User: An antibody at this site faces greasy side chains mixed with charges and polar backbone. How does it bury the grease without stranding the polar groups? The target is a putative restriction endonuclease domain-containing protein from an unclassified Imperialibacter, possibly just one domain.

Target: MPDFIIELVSKSEYPKNLDAKMKEWINNGCRLGWLIDPFNETVTIYSPAREPEIVKGFDQNVSGGEVLPGFELDLKELKVA

Starting Fv: VH: QVQLVQSGAEVKKPGSSVKVSCKASGGNFRAYLISWVRQAPGQGLEWMGWISGNTRLTNYAQKFQGRVIITADESSNTAYMELNSLKSEDTAVYYCAKLSLPIDYERRGTFSAALAIWGQGTMVTVSS VL: DIVLTQTPLSLPVSLGDQASISCRSSQSLSDSNVINSLHWYLQKPGQSPKLLIYKASNRASGVPDRFSGSGSGTDFTLKISRVEAEDLGVYFCSQLSSGFRTTFGAGTKLELK

This is the structural model for those sequences.
Amino acid sequence: MPDFIIELVSKSEYPKNLDAKMKEWINNGCRLGWLIDPFNETVTIYSPAREPEIVKGFDQNVSGGEVLPGFELDLKELKVA
Amino acid sequence: QVQLVQSGAEVKKPGSSVKVSCKASGGNFRAYLISWVRQAPGQGLEWMGWISGNTRLTNYAQKFQGRVIITADESSNTAYMELNSLKSEDTAVYYCAKLSLPIDYERRGTFSAALAIWGQGTMVTVSS
Amino acid sequence: DIVLTQTPLSLPVSLGDQASISCRSSQSLSDSNVINSLHWYLQKPGQSPKLLIYKASNRASGVPDRFSGSGSGTDFTLKISRVEAEDLGVYFCSQLSSGFRTTFGAGTKLELK
Repeated sequence: MPDFIIELVSKSEYPKNLDAKMKEWINNGCRLGWLIDPFNETVTIYSPAREPEIVKGFDQNVSGGEVLPGFELDLKELKVA
Repeated sequence: QVQLVQSGAEVKKPGSSVKVSCKASGGNFRAYLISWVRQAPGQGLEWMGWISGNTRLTNYAQKFQGRVIITADESSNTAYMELNSLKSEDTAVYYCAKLSLPIDYERRGTFSAALAIWGQGTMVTVSS
Repeated sequence: DIVLTQTPLSLPVSLGDQASISCRSSQSLSDSNVINSLHWYLQKPGQSPKLLIYKASNRASGVPDRFSGSGSGTDFTLKISRVEAEDLGVYFCSQLSSGFRTTFGAGTKLELK
């Protein structure tokens, strides 16, 4: 199982299906998950034994924390043109 | 776009040190993770380590632990790689490269961490 | 650490040929993960490496569709359907493991017969 997973919302896949997929990854041992929605400019952060957190707005970074030390995602680079 | 521009070629004597610079432009340096990769003439690519532009955390390949020092100066958007106690075997082109998440909005979920943006390389020649 | 073994090390071709390059990993890699996935680079003579294929099968921006990547687990393949002169150079497979520690295959030189 991966330690870290990213999923990208697309116009053809509904967010609820992706939420269940992300929770399944965490339940199977993944330590950090990011569900990225570039259309609504949100990142949902999944971690073991915690409710998902939602980060709004793409004028900021999202940290990889202890799972990916030193890594930050620059959300400005993910804005839909 | 993000660009990485490296310092010029150097000729060094055995036992000395070299410090190669890698200046970043076109993005948020604090979000960068800069790797250093070298290539001896006619040889393959060899990862040396990385530095985070924000946290200054480093990670070194075991082969270079104790000889390489990677630093960053956020005010100038520049990363540096210093290699000490040079030997002729250290003759190589030294590259910096930025970790990126290549994206294809036409393909769902196509994220991966890869070294997508590379500097032009710096030739370091170690000879007597 | 993860070892990537490329075959062949040299691949002589004629323009218009199909070409196939293999990369074998000492440990299983994932094509669905952000890390521990297999990438391909092309290094043309006198140039820096350029990302060609990421996550086993995804073409990087600007890469022609004559390039395709496939495979999973430990066995990965890069194919070129019709080799053109600008495709000549050295192809490297690569992966980033936990902590973004990077390994490269030894390279495959694609060259004219």

Model: That depends on each side chain's fit. All structures and binding outcomes here are computed, not measured. Numbering is sequential along each chain; H: and L: mark the antibody's heavy and light chains, and unprefixed residues are the target's.

User: The starting baseline has no reliable pose, so H:Asn28 in CDR-H1 has no known partners. Does H:N28S improve binding?

Model: No, predicted binding is about the same. This small polar swap leaves the pose unresolved, and the baseline stays.

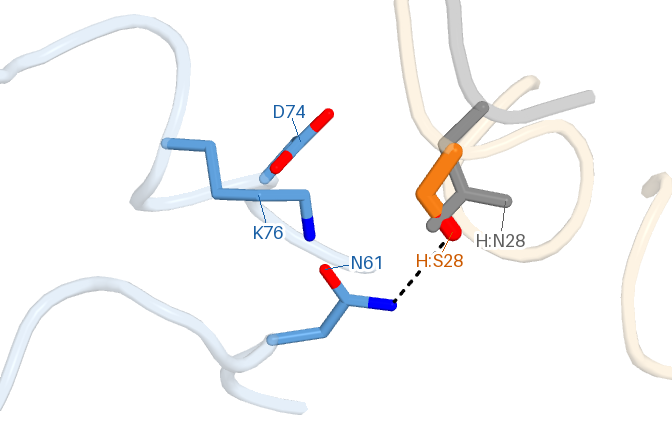
H:N28S near Asn61, Asp74 and Lys76, with old side chains gray, new ones orange and target residues blue. Throughout, dashed lines are the polar contacts of just the one model drawn; the text goes by what most predictions agree on, which may be fewer bonds.

User: Is H:A31L+H:L33Q, also in that unplaced loop, worth pursuing?

Model: Yes, predicted binding is far better, and this becomes the baseline. H:Leu31 lies against the strand residues Asn61, Glu72 and Asp74, while H:Gln33 meets Phe71 and hydrogen-bonds to Glu72's backbone. Added packing and a polar anchor may both help.

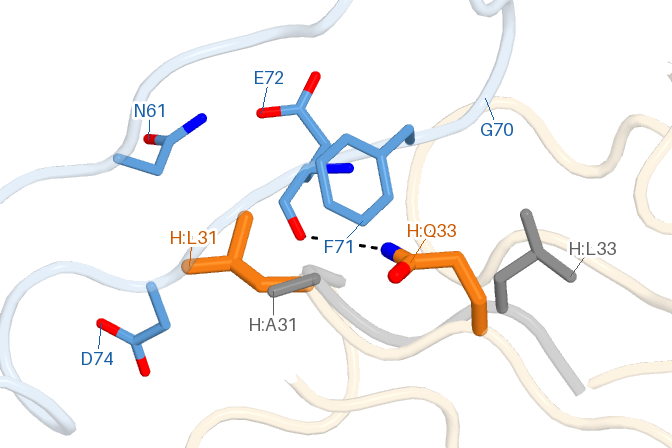
H:A31L+H:L33Q with Asn61, Phe71, Glu72 and Asp74.

User: H:Ile103 in CDR-H3 touches Leu78. Would switching to H:I103L improve our hit?

Model: Yes, a predicted improvement, so it is kept. Leucine reaches Leu8 as well as Leu78, probably because its branch sits farther from the backbone.

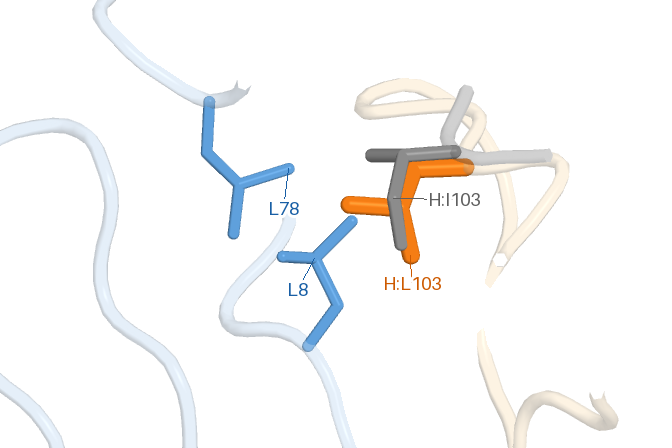
H:I103L with Leu8 and Leu78.

User: H:Asn54 in CDR-H2 hydrogen-bonds to Glu72, H:Pro102 has no steady partner, and H:Ala113 grazes Phe71. L:Asn33 in CDR-L1 touches Pro2 and bonds to Phe4's backbone. Is H:N54E+H:P102I+H:A113F+L:N33W an improvement?

Model: Yes, it is predicted to bind better, and all four carry forward. H:Phe113 nestles against Phe4, Leu68 and Phe71, while L:Trp33 packs and hydrogen-bonds with Asp3. H:Glu54 only leans on Glu72, and H:Ile102 finds no partner. H:Gln33's bond moves to Pro69's backbone. Filling the hydrophobic patch is a plausible cause, though no edit is isolated.

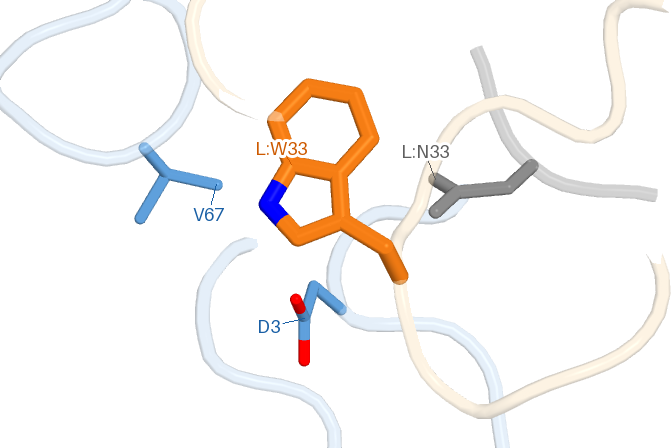
L:N33W with Asp3 and Val67, the old binder overlaid on the new pose.

User: H:Tyr105 rests on Leu8, and L:Ile35 lacks a steady contact. Is H:Y105R+L:I35P worth pursuing?

Model: Yes, modelled binding is better, making this the baseline. H:Arg105 still covers Leu8, and L:Pro35 meets Pro2. L:Trp33 gains contact with Leu68 and bonds to the backbones of Phe4 and Val67, so proline may help shape the loop.

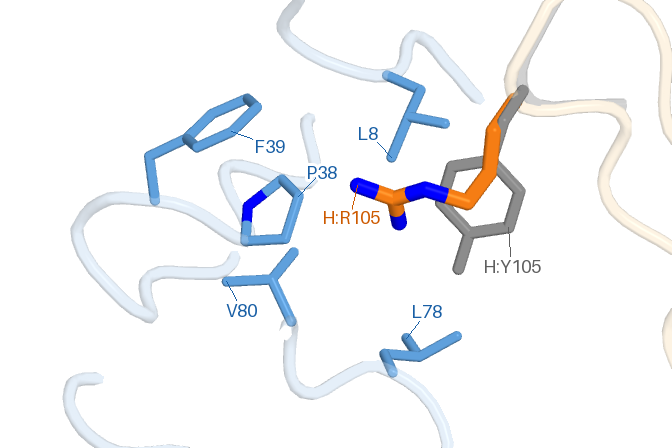
H:Y105R with Leu8, Pro38 and Leu78.

User: H:Leu31 covers Asn61, Glu72 and Asp74, and H:Arg105 covers Leu8. Would adopting H:L31Y+H:R105W help?

Model: No, it is a lateral move in the predictions, and the baseline stays. H:Tyr31 adds a hydrogen bond to Asn61 and H:Trp105 adds Pro38, but H:Arg108 loses its salt bridge to Glu7. Gains and losses may cancel.

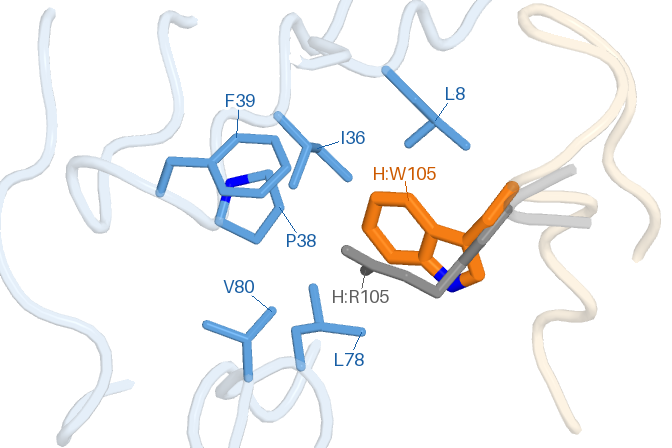
H:R105W with Leu8, Ile36 and Pro38.

User: H:Ser52 touches Gly70 and bonds to its backbone. H:Arg108 forms salt bridges with Glu7 and Glu13, near the like-charged Lys21. L:Ser32 grazes Pro2, and L:Val34 touches Phe4. Does H:S52V+H:R108G+L:S32G+L:V34I improve binding?

Model: No, predicted binding is about level, so none is kept. H:Val52 and L:Ile34 retain the packing. The serine's bond and the salt bridges go, but H:Gly108 and L:Gly32 pair backbone to backbone with Leu8 and Asp3 respectively, perhaps compensating.

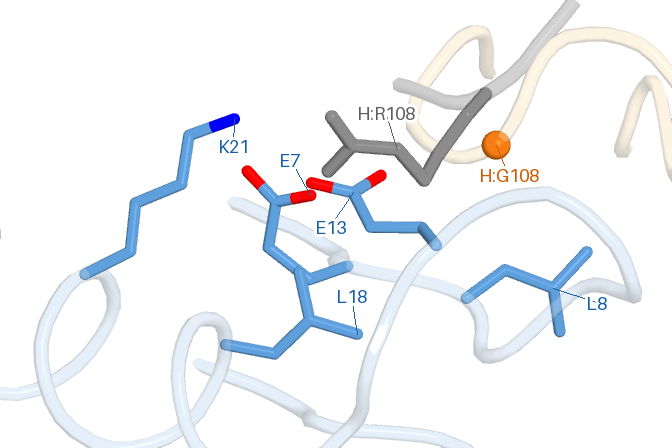
H:R108G with Glu7, Leu8, Glu13 and Lys21.

User: H:Leu99 touches Phe71, and H:Phe113 sits against Phe4, Leu68 and Phe71. Is H:L99F+H:F113Y worth pursuing?

Model: No, it is predicted to bind far worse and is dropped. No reliable pose remains. Extra bulk may crowd the patch, or the hydroxyl may be buried without a partner.

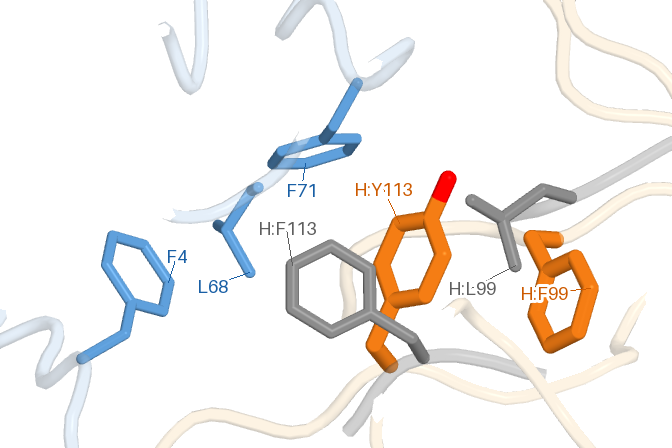
H:L99F+H:F113Y with Phe4, Leu68 and Phe71.

User: L:Phe100 in CDR-L3 covers Leu68, Pro69 and Phe71. Would L:F100G make a better baseline?

Model: No, it is a large predicted setback. Glycine makes no steady contact, and H:Leu57 and H:Leu101 lose Pro69 and Phe71 respectively. The ring apparently supports the surrounding packing too.

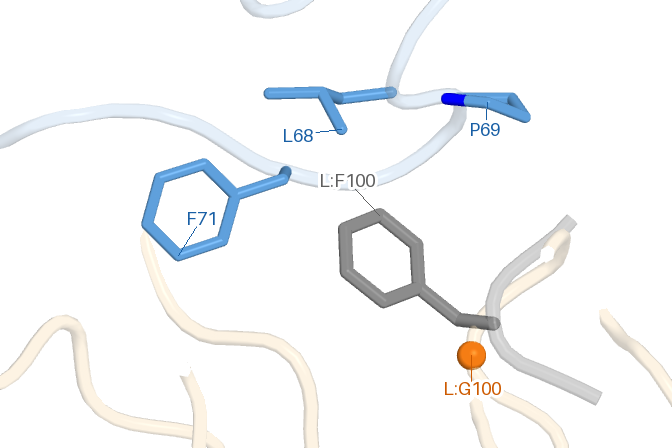
L:F100G with Leu68, Pro69 and Phe71.

User: H:Gln33 bonds to Pro69's backbone, H:Phe111 lies along Phe4, Ile5 and Ile6, and H:Phe113 and L:Phe100 share Leu68 and Phe71. Is H:Q33V+H:F111G+H:F113K+L:F100Y an improvement?

Model: No, it is a severe predicted regression and is discarded. The pose becomes uncertain. Removing a ring and putting charge into a greasy patch are both plausible causes.

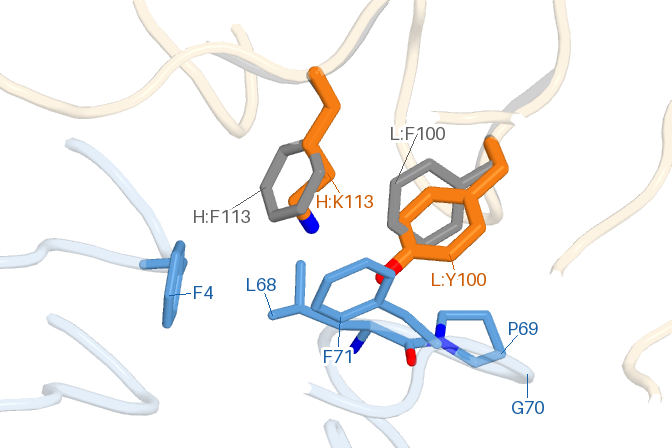
L:F100Y and H:F113K with Phe4, Leu68, Pro69 and Phe71, the mutant overlaid on the earlier pose.

User: H:Ser52 bonds to Gly70, H:Leu57 touches Pro69, and H:Leu103 now touches Ile6. L:Trp33 contacts Leu68 and bonds to the backbones of Asp3, Phe4 and Val67. Is H:S52T+H:L57F+H:L103M+L:W33I worth pursuing?

Model: No, modelled binding is far worse, so the baseline holds. The pose shifts: L:Ile33 meets Ile5 and Trp25, H:Met103 meets Leu78, H:Phe57 covers Pro69 and Gly70, and H:Thr52 touches Gly70 without bonding. The new packing seemingly cannot replace the lost hydrogen bonds.

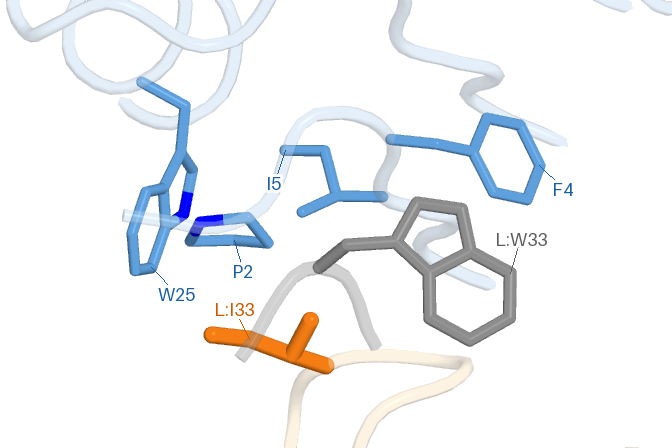
L:W33I with Phe4, Ile5 and Trp25, the old binder overlaid on the new pose.

User: H:Arg108 pairs with Glu7 and Glu13, and L:Pro35 touches Pro2. Would switching to H:R108W+L:P35F help?

Model: No, it is a predicted setback and is left behind. H:Trp108 lies on Leu8 and Ser10, and L:Phe35 on Leu68. L:Trp33 loses its backbone pairing with Asp3 and Phe4, possibly because proline no longer shapes the loop.

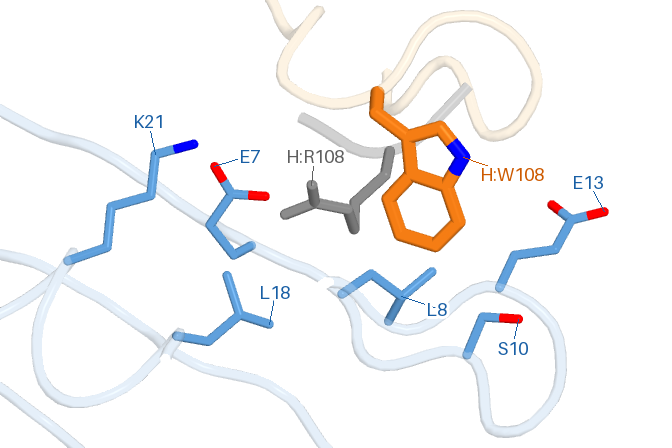
H:R108W with Glu7, Leu8, Ser10 and Glu13.

User: H:Gln33 bonds to Pro69's backbone, and H:Gly109 brushes Ile6. Does H:Q33G+H:G109F improve binding?

Model: No, predicted binding falls sharply, and the baseline stays. H:Gly33 has no steady partner, H:Phe109 reaches Ser10, and H:Trp50 and H:Leu101 lose Pro69 and Ile6 respectively. Either the missing anchor or a distorted CDR-H3 could be responsible.

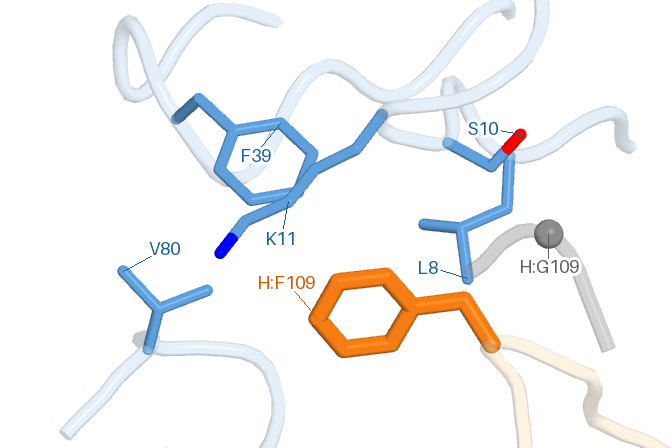
H:G109F with Leu8 and Ser10, the old binder overlaid on the new pose.

User: L:Ser32 grazes Pro2, and L:Phe100 covers Leu68, Pro69 and Phe71. Is L:S32M+L:F100Y worth pursuing?

Model: No, it is expected to bind worse and is not kept. L:Met32 finds no steady partner. L:Tyr100 bonds to the backbones of Leu68 and Pro69 but packs only against Leu68, and H:Gln33's bond shifts to Gly70. The hydroxyl may disturb a snug fit.

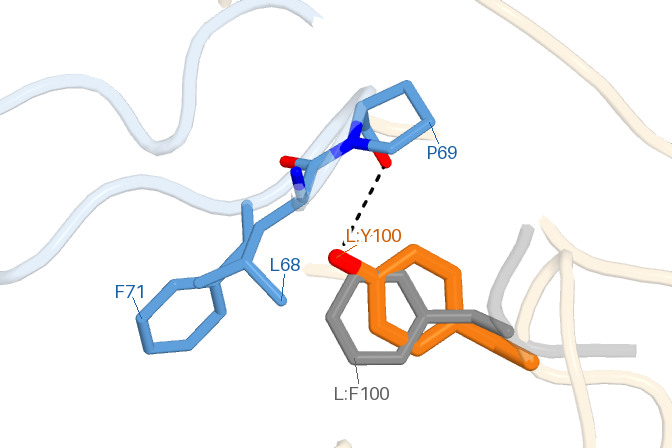
L:F100Y with Leu68, Pro69 and Phe71.

User: H:Phe111 spans Phe4, Ile5 and Ile6. Would H:F111L make a better baseline?

Model: No, it is a major predicted setback. Leucine retains only Ile6, while H:Leu101 loses Phe71 and H:Leu103 loses Ile6. This strand seems to need the ring's breadth as well as its hydrophobicity.

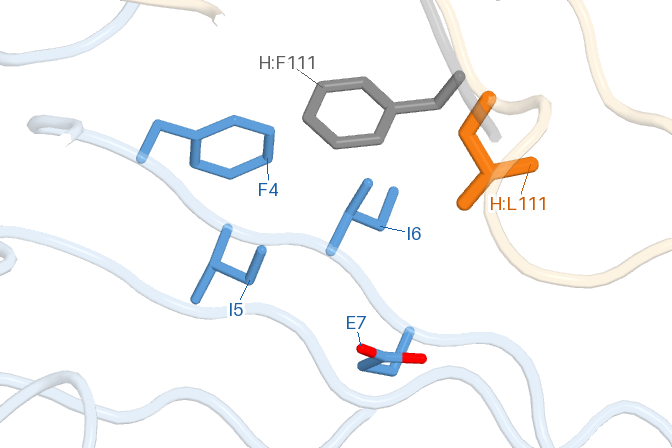
H:F111L with Phe4, Ile5 and Ile6.

User: Does H:R108V, replacing the partner of Glu7 and Glu13, improve binding?

Model: No, predicted binding hardly changes, and the baseline stands. Valine only skims Glu7, Leu8, Ser10 and Glu13. The salt bridges appear dispensable, perhaps offset by repulsion from Lys21.

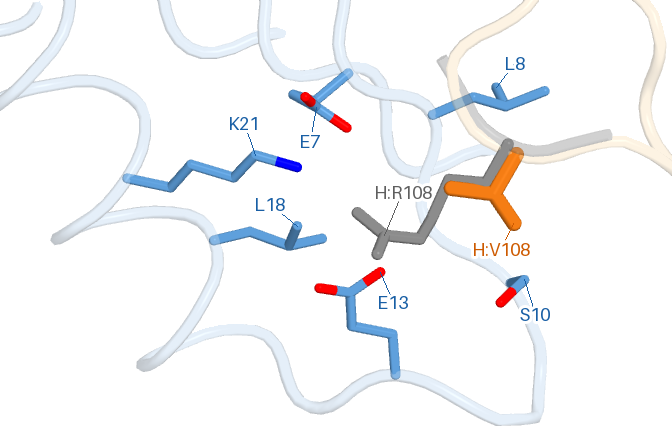
H:R108V with Glu7, Glu13 and Lys21.

User: Is L:S32L, at the serine grazing Pro2, worth pursuing?

Model: Not for binding, which is predicted to be about unchanged, so serine stays. Leucine just brushes Asp3, and L:Trp33 loses its backbone bond to Phe4. Position 32 looks peripheral.

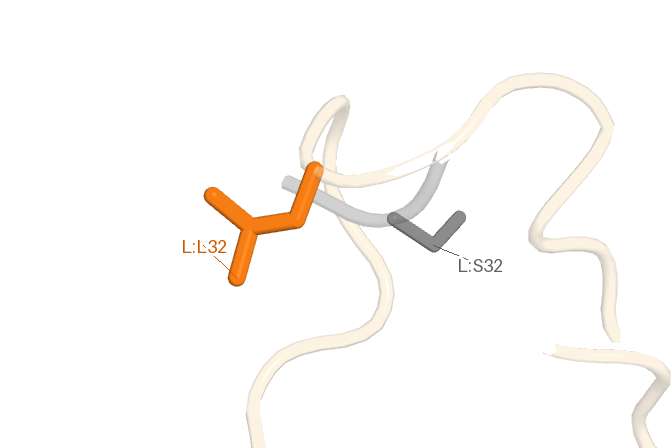
L:S32L, with no target residue near enough to draw.

User: Which design is best overall?

Model: The baseline carrying H:A31L+H:L33Q+H:N54E+H:P102I+H:I103L+H:Y105R+H:A113F+L:N33W+L:I35P. It has a confident modelled interface and is predicted to bind far better than the start.

Final Fv: VH: QVQLVQSGAEVKKPGSSVKVSCKASGGNFRLYQISWVRQAPGQGLEWMGWISGETRLTNYAQKFQGRVIITADESSNTAYMELNSLKSEDTAVYYCAKLSLILDRERRGTFSFALAIWGQGTMVTVSS VL: DIVLTQTPLSLPVSLGDQASISCRSSQSLSDSWVPNSLHWYLQKPGQSPKLLIYKASNRASGVPDRFSGSGSGTDFTLKISRVEAEDLGVYFCSQLSSGFRTTFGAGTKLELK

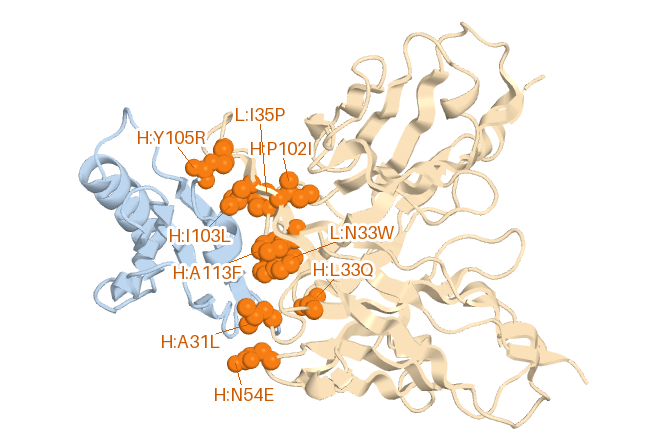
The final complex, with the target pale blue, the binder pale orange and changed side chains as orange spheres.

User: What does this target want from a binder?

Model: The predictions favor hydrophobic cover over the Phe4 to Leu8 strand and the Leu68 to Phe71 loop. Single edits support phenylalanine at H:111 and L:100 and leucine at H:103. Combined edits suggest keeping H:Phe113 and H:Leu99 on the hydrophobic patch, H:Leu31 beside it, H:Gln33 and L:Trp33 bonded to target backbone, and L:Pro35 shaping its loop.

H:108 and L:32 tolerate some substitution, without predicted gain. The predictions argue against shrinking the central phenylalanines and, less directly, against adding hydroxyls, charge or bulk around Phe71.